Designing a minibinder for a Paramecium autophagy-related protein

The target is an autophagy-related protein from Paramecium.

Target sequence: MQKQKTQTYKESHNLEERKKRVQEQLAKYPEMIPIIVEKIPGCKLPQLQKVKFLVNSSFCFNEFKNTIKKKLNLDEKTSTLFMYCGKTLMNEHEKLKKIYDQYKDPEDGFLYLQYADAETFGF

Starting binder: QNLNEMLNFDQFMTLLFNYLPVDDGPEEERKYKRVHDALVRAAGSRDGTVTAAVALRAIRRLARQQ

Co-folded model of the target and the binder:
């Protein structure tokens, strides 16, 4: 039986599918940012059942981080959630539009974020 | 978000997406259209809109059910 690994979004959707979905979402909602949010392997937090989000570009990152904390059943004030883009730890003061412009995947246009319950799960 | 702002369906969806994941499929959009229609009906709206306050309460309830 199984497995040990959950499939990432890129593993379950090929490049053409991912590009098409970004194009469709941005055509209909041009002010929004398409985001994939996945757990860092090995951390104890639950894997989100649904990983795709479409968030207004006017959000600060902390607002989106709080949404993810709520989906994970974590307290907004007392819980610490670490979120990464690649090897970079995201912080609460960054604007989501700036993060998207700087870190979006150049091939498909999604912003890929990962989360962990401890900083040591990053690089 | 201005809580007194009136939201049509597309504006409701952009607000909703900030708090709920997006599924890829026409069934998901139809589900949320039914939610918005019910809110419009319950508010007695004549122009197909509801306030952001009403919309956010519904969205928060949906998010808790996930």
């Amino acid at each position: 039986m199984q497995k040990q690994k959950t499939q990432t979004y890129k593993e379950s959707h090929n490049l053409e599918e991912r590009k098409k979905r970004v194009q469709e979402q941005l055509a209909k909602y041009p002010e929004m940012i398409p985001i994939i949010v996945e757990k860092i392997p090995g951390c104890k937090l639950p894997q989100l059942q649904k990983v795709k989000f479409l968030v207004n570009s006017s959000f600060c990152f902390n607002e989106f981080k709080n949404t993810i904390k709520k989906k994970l059943n974590l307290d907004e004030k007392t819980s610490t959630l670490f979120m990464y883009c690649g090897k970079t730890l995201m912080n609460e003061h960054e604007k989501l539009k700036k993060i998207y412009d700087q870190y979006k995947d150049p091939e498909d246009g999604f912003l890929y974020l990962q989360y962990a319950d401890a900083e040591t799960f990053g690089f | 978000q201005n809580l007194n702002e009136m939201l049509n369906f597309d504006q409701f969806m952009t607000l909703l997406f900030n708090y709920l994941p997006v599924d890829d499929g026409p069934e998901e959009e139809r589900k949320y259209k039914r939610v918005h229609d019910a809110l419009v009906r319950a508010a007695g709206s004549r122009d197909g809109t509801v306030t952001a306050a009403v919309a956010l309460r519904a969205i928060r309830r949906l998010a808790r059910q996930q």

All structures and outcomes here are computed rather than measured, with each effect judged by comparing how predicted interfaces score.

Problem: What happens on swapping the binder's valine 22 to isoleucine?

Solution: The mutant scores far below the starting design. Val22, in a loop, pairs its backbone with target Lys52 and rests against Phe53 and Leu54. Isoleucine adds just one carbon, yet the binder can no longer be placed reliably, for reasons the contacts don't reveal.

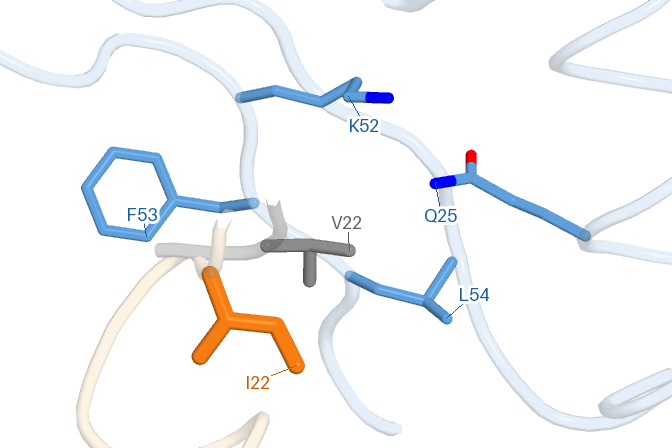
Valine 22 (gray) to isoleucine (orange), overlaid on the earlier pose, with target Lys52, Phe53 and Leu54 in blue. Each close-up shows one of several predicted models, with close polar atoms joined by dashes; the text goes by what most predictions agree on, which may be fewer bonds.

Problem: What about valine 22 to leucine, with glutamate 29 to tryptophan?

Solution: The pair scores about level with the running best and is not kept. The binder shifts, and Leu22 makes its backbone hydrogen bond with target Leu54 instead of Lys52. In the second helix, position 29 trades a salt bridge to target Lys28 for packing against Tyr29. Binder Asp10 picks up Lys28 while Thr14 loses its packing, so gains and losses may cancel.

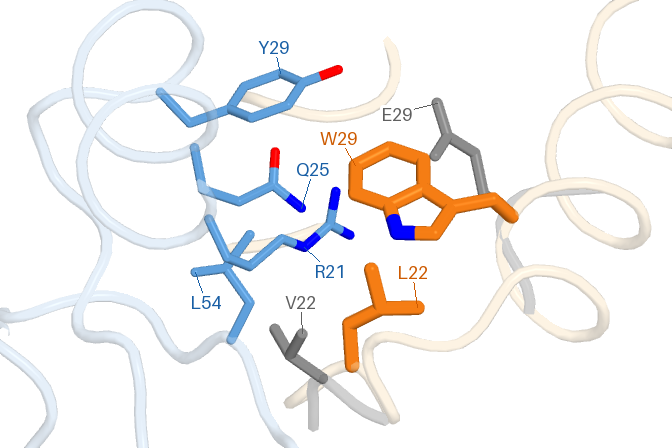
Valine 22 to leucine and glutamate 29 to tryptophan in the new pose, with target Tyr29 and Leu54.

Problem: How do asparagine 18 to aspartate, glutamate 29 to lysine and glutamine 66 to asparagine fare?

Solution: They make a far poorer predicted binder, with no dependable pose. In the running best, first-helix Asn18 hydrogen bonds to the backbone of target Asn56, while terminal Gln66 only grazes target Lys71. Lysine at 29 could turn the attraction to target Lys28 into repulsion, though no swap is isolated.

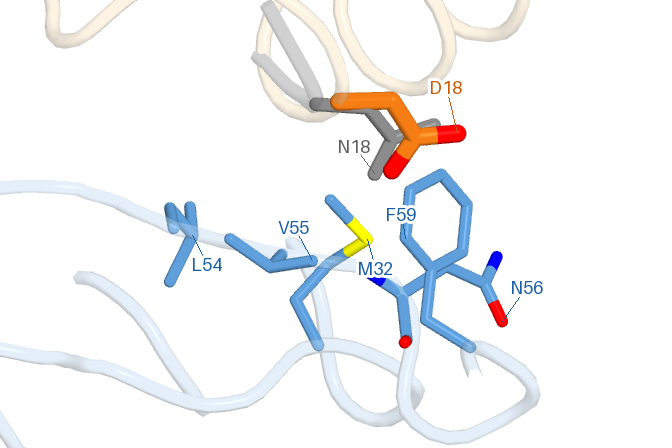
Asparagine 18 to aspartate on the earlier pose, with target Asn56 and Phe59.

Problem: What comes of asparagine 18 to tyrosine, aspartate 24 to glutamate and glutamine 66 to lysine?

Solution: This mutant scores below the running best, and its placement is uncertain. The loop's Asp24 forms salt bridges with target Arg21 and Lys52. Glutamate keeps the charge but may reach too far, or tyrosine may fit badly beside target Phe59.

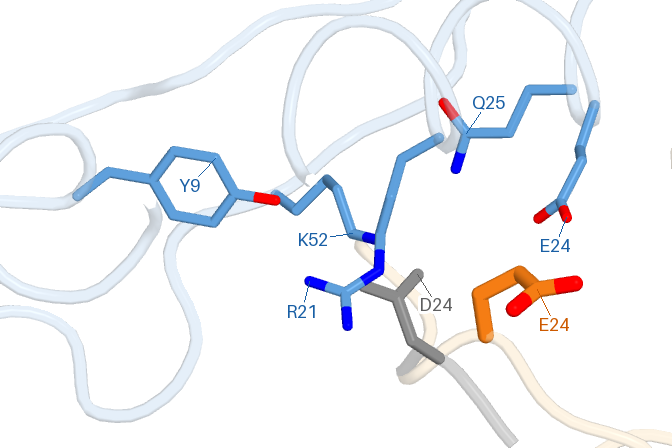
Aspartate 24 to glutamate on the earlier pose, with target Arg21 and Lys52.

Problem: What about methionine 13 to leucine, asparagine 18 to serine and proline 21 to tyrosine?

Solution: The result is a poorer predicted binder with no settled position. Binder Met13 only brushes target Tyr29, but Pro21 lies against target Lys50, Phe53 and Lys71. Tyrosine may not suit that spot, and serine may be too short for Asn18's hydrogen bond.

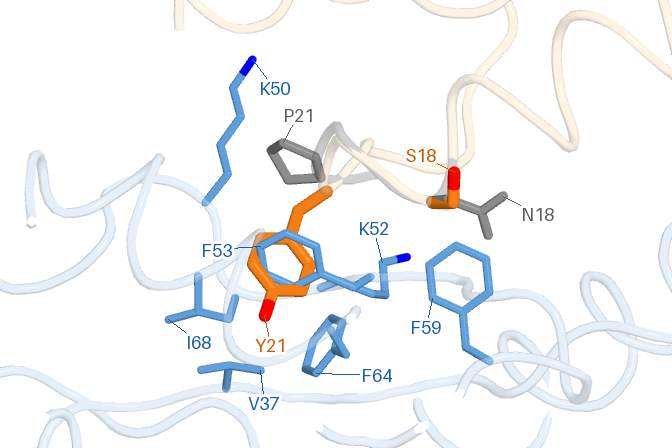
Proline 21 to tyrosine and asparagine 18 to serine on the earlier pose, with target Phe53 and Phe59.

Problem: How does the loop take leucine 20 to tryptophan and proline 21 to glutamine?

Solution: The mutant lands far below the running best, without a trustworthy pose. Binder Leu20 hardly reaches target Phe53 and Lys71. Added bulk there, or a polar side chain replacing proline's nonpolar ring, could disturb the loop's fit.

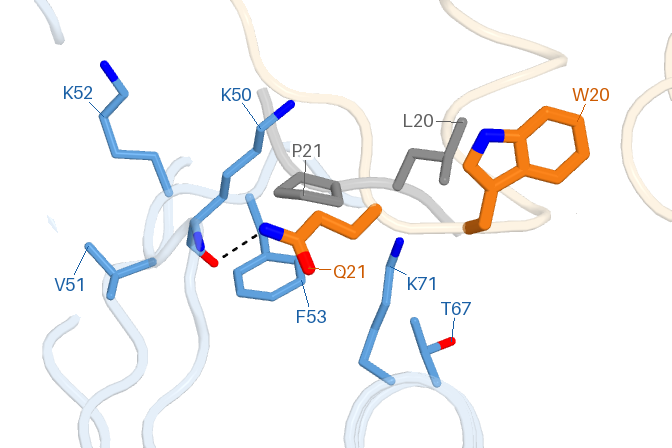
Leucine 20 to tryptophan and proline 21 to glutamine, with target Phe53 and Lys71.

Problem: What do threonine 14 to methionine and glutamine 66 to tryptophan do?

Solution: They give a much poorer predicted binder that cannot be placed with confidence. First-helix Thr14 nestles against target Tyr29 and Met32, where a longer side chain may not fit. The terminal tryptophan could also contribute.

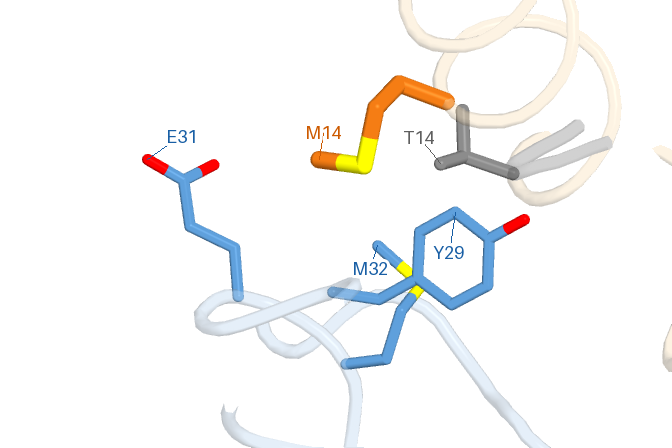
Threonine 14 to methionine, with target Tyr29, Glu31 and Met32.

Problem: And threonine 14 to isoleucine, with glutamate 29 to leucine?

Solution: This scores far below the running best, with its pose unresolved. The binder gives up a hydroxyl at 14 and the charge that paired with target Lys28, and either loss could matter.

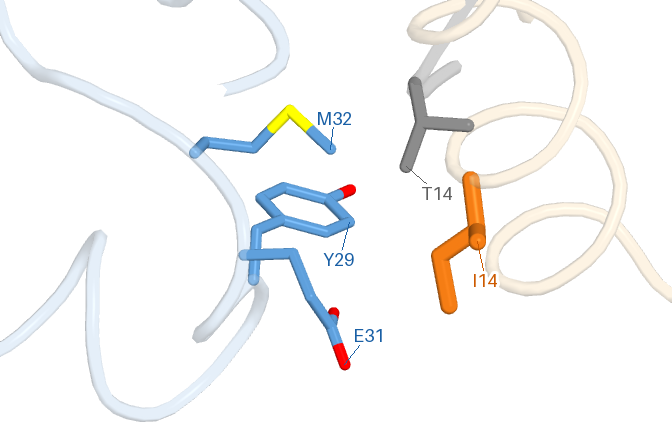
Threonine 14 to isoleucine, with target Tyr29, Glu31 and Met32.

Problem: What follows from valine 22 to phenylalanine and aspartate 24 to asparagine?

Solution: A poorer predicted binder results, with no clear placement. Neutral asparagine cannot keep the salt bridges to target Arg21 and Lys52, and the new ring might crowd the target's strand.

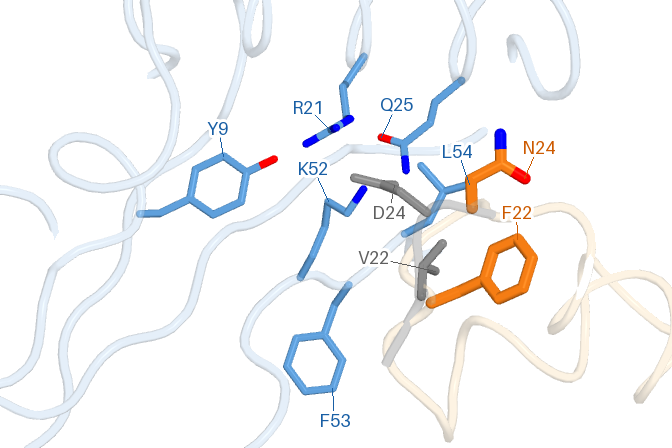
Valine 22 to phenylalanine and aspartate 24 to asparagine on the earlier pose, with target Arg21, Lys52 and Leu54.

Problem: What about methionine 13 to glutamate and glutamine 66 to glutamate?

Solution: The mutant scores far below the running best and lacks a reliable pose. The original residues only skim target Tyr29 and Lys71, so the contacts don't explain the drop.

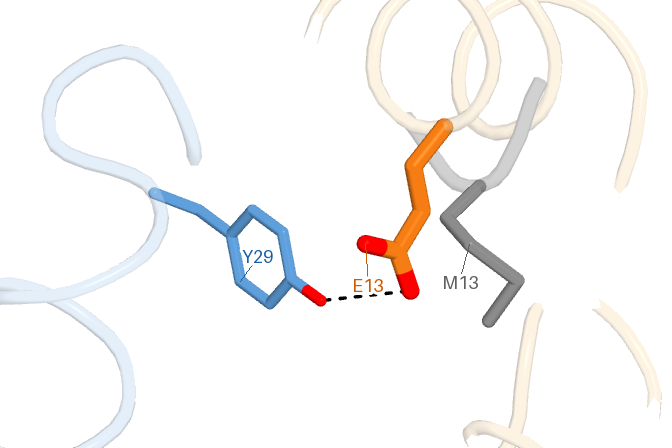
Methionine 13 to glutamate, with target Tyr29.

Problem: How do phenylalanine 17 to valine and aspartate 24 to arginine compare?

Solution: They yield a far poorer predicted binder of uncertain position. Valine removes a first-helix ring that lies against target Tyr29, Met32 and Leu54. Arginine reverses the charge facing target Arg21 and Lys52, which probably repel it.

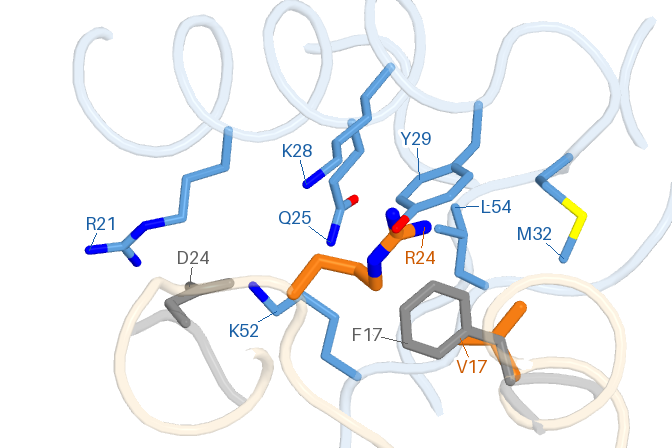
Phenylalanine 17 to valine and aspartate 24 to arginine on the earlier pose, with target Arg21, Tyr29 and Lys52.

Problem: What happens with asparagine 18 to serine and aspartate 24 to tryptophan?

Solution: The pair scores below the running best, and no firm pose emerges. Tryptophan cannot form Asp24's salt bridges. Every mutant replacing that aspartate has fallen short, suggesting it matters, though each carries other swaps.

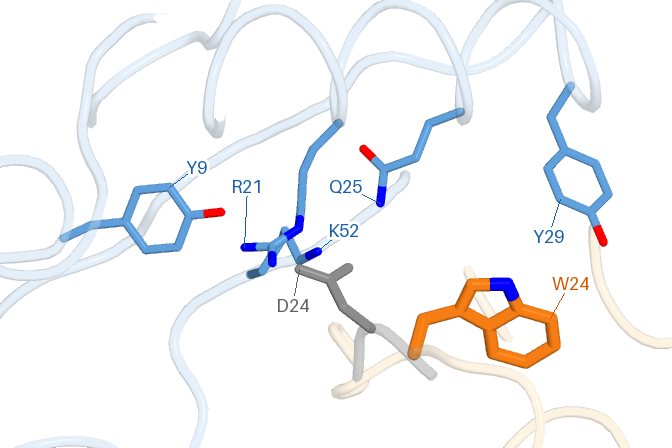
Aspartate 24 to tryptophan on the earlier pose, with target Arg21 and Lys52.

Problem: What does proline 21 to isoleucine do alone?

Solution: It makes a better predicted binder and becomes the running best. The pose shifts, taking position 21 from target Lys50, Phe53 and Lys71 to Val55, Phe59, Phe64 and Thr67. This largely hydrophobic patch plausibly suits a branched, nonpolar side chain. Binder Val22 now pairs its backbone with target Leu54, and binder Asp23 forms a salt bridge with target Lys71. The binder's Asn18 switches from the backbone of target Asn56 to its side chain, while binder Thr14 loses its packing.

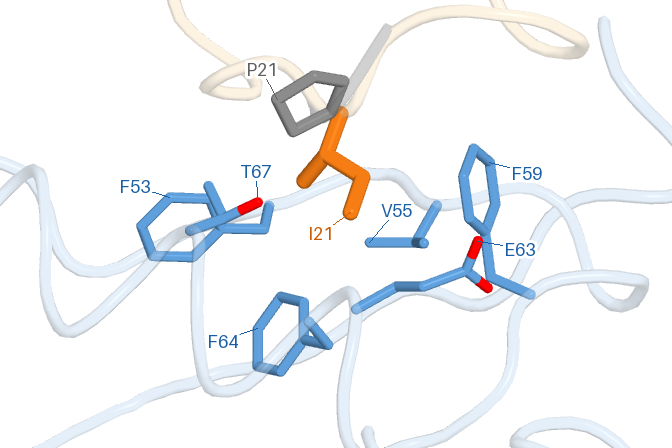
Proline 21 to isoleucine in the new pose, with target Val55, Phe59, Phe64 and Thr67.

Problem: On this background, what about phenylalanine 17 to tryptophan and asparagine 18 to leucine?

Solution: The mutant scores below the running best. Trp17 covers the same target residues as phenylalanine, but Leu18 cannot hydrogen bond to target Asn56. Binder Val22 also loses its backbone bond to target Leu54. These losses may outweigh a salt bridge gained between binder Asp24 and target Lys52.

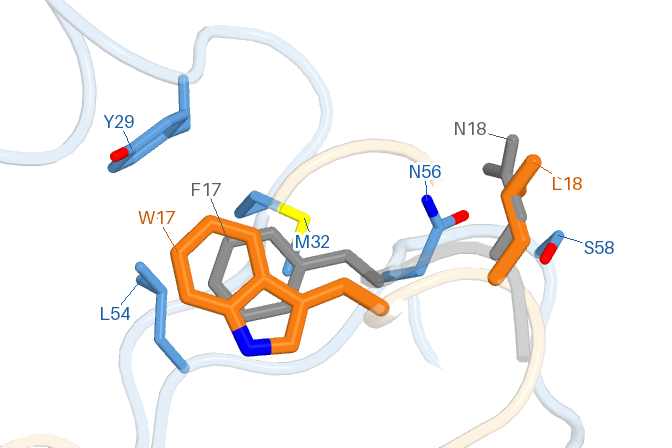
Phenylalanine 17 to tryptophan and asparagine 18 to leucine, with target Tyr29, Leu54 and Asn56.

Problem: What comes of phenylalanine 17 to glycine, valine 22 to isoleucine and aspartate 23 to asparagine?

Solution: The trio scores above the running best and is carried forward. Gly17 gives up the ring's packing, and Ile22 keeps the backbone bond to target Leu54. Asn23 replaces the salt bridge to target Lys71 with a hydrogen bond, and also bonds to the backbone of target Lys50 and Lys52. Elsewhere, binder Thr14 reaches target Glu31, and binder Glu28 pairs with target Lys50. This polar network may explain the gain, but no single swap can claim it. Ile22, so costly alone, is tolerated here, perhaps because the loop now sits differently.

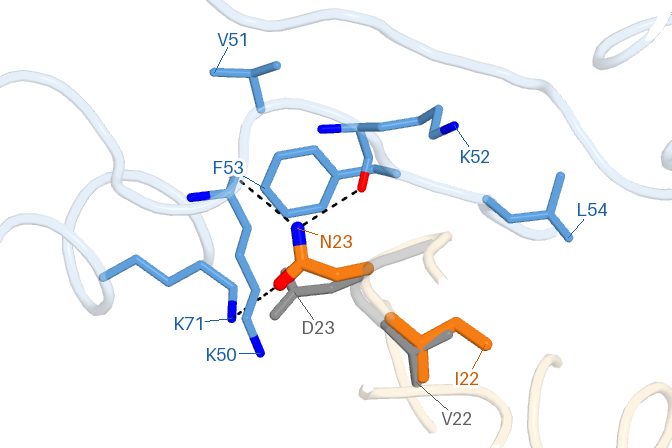
Valine 22 to isoleucine and aspartate 23 to asparagine, with target Lys50, Lys52, Leu54 and Lys71.

Problem: How do aspartate 10 to serine, asparagine 23 to serine and glutamate 28 to leucine fare?

Solution: They make a far poorer predicted binder with no credible pose. Each swap endangers a polar link: Asp10's hydrogen bond to target Tyr29, Asn23's network, and Glu28's salt bridge to target Lys50. The serines may be too short, and leucine has no charge.

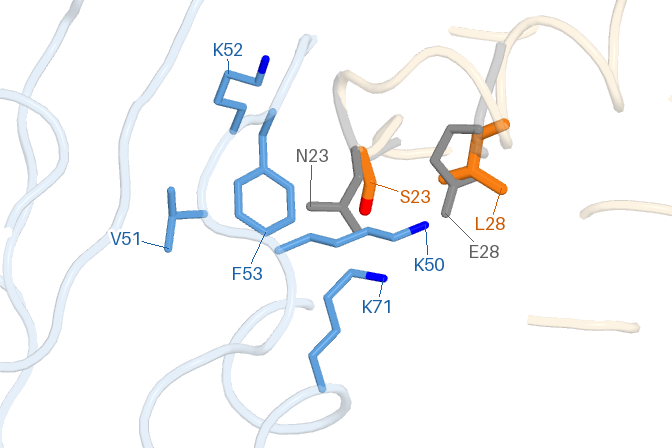
Asparagine 23 to serine and glutamate 28 to leucine, with target Lys50, Lys52 and Lys71.

Problem: What about threonine 14 to serine and lysine 31 to tyrosine?

Solution: This is a better predicted binder, and both swaps stay. Ser14 keeps threonine's hydrogen bond to target Glu31, while second-helix position 31 makes no lasting target contact before or after. The contacts leave the gain unexplained.

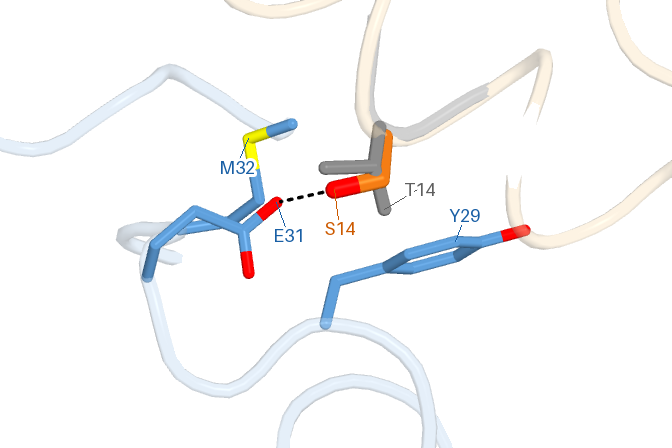
Threonine 14 to serine, with target Tyr29, Glu31 and Met32.

Problem: What do tyrosine 19 to isoleucine and glutamate 28 to arginine do?

Solution: They score far below the running best. Either residue at binder position 19 only grazes target Phe59. The likelier cause is Arg28, which forfeits the salt bridge to target Lys50 and brings positive charge close to target Lys71.

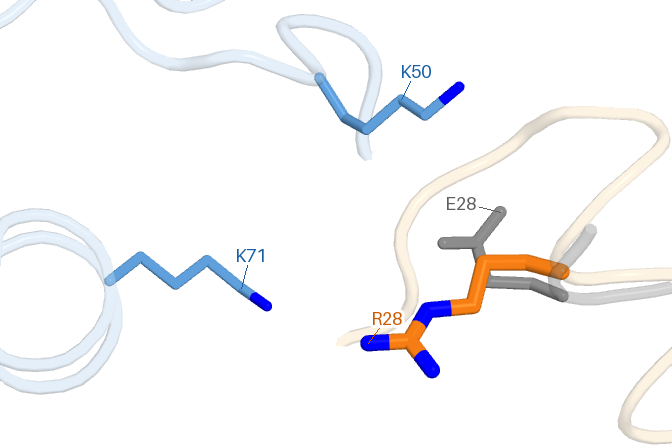
Glutamate 28 to arginine, with target Lys50 and Lys71.

Problem: What happens with glutamate 27 to aspartate and glutamine 66 to alanine?

Solution: The mutant roughly ties the running best and is not kept. The shorter acid in the second helix still pairs with target Lys50, suggesting that charge matters more than length here. Binder position 66 stays marginal, beside target Lys70.

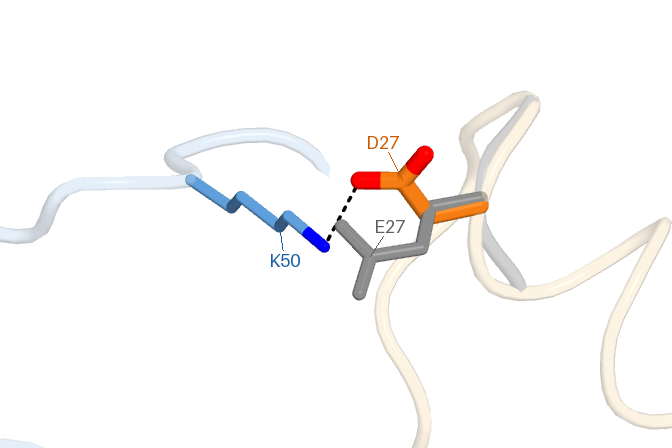
Glutamate 27 to aspartate, with target Lys50.

The overall best carries the new residues Ser14, Gly17, Ile21, Ile22, Asn23 and Tyr31. It is a far better predicted binder than the start, with a confidently modelled interface.

Final binder: QNLNEMLNFDQFMSLLGNYLIINDGPEEERYYKRVHDALVRAAGSRDGTVTAAVALRAIRRLARQQ

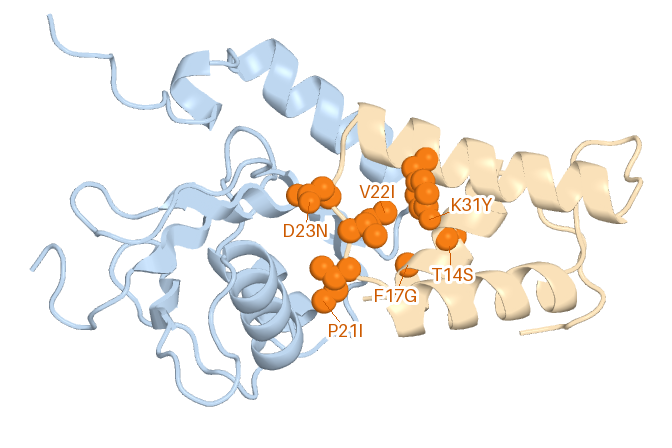
The final complex, with the target pale blue, the binder pale orange and the changed side chains as orange spheres.

For this target, the predictions favor a binder loop lying along the target's strand. Isoleucine at 21, the only swap to improve the design alone, sits against target Val55, Phe59, Phe64 and Thr67. Binder positions 22 and 24 pair their backbones with target Leu54 and Lys52. Between them, an amide at 23 bonds to the target's backbone and Lys71, while aspartate at 24 also engages target Arg21 and Gln25.

Around that loop, the predictions favor acids at binder positions 27 to 29, facing target Lys50 and Arg21. Small polar side chains at 10, 14 and 18 hydrogen bond to target Tyr29, Glu31 and Asn56, and binder Met13 adds packing against Tyr29. A ring at 17 appears dispensable in this pose. Though the evidence comes from combined swaps, the predictions argue against larger nonpolar residues at 14 or 18, tyrosine or glutamine at 21, replacing Asp24, and positive charge facing the target's lysines and arginine.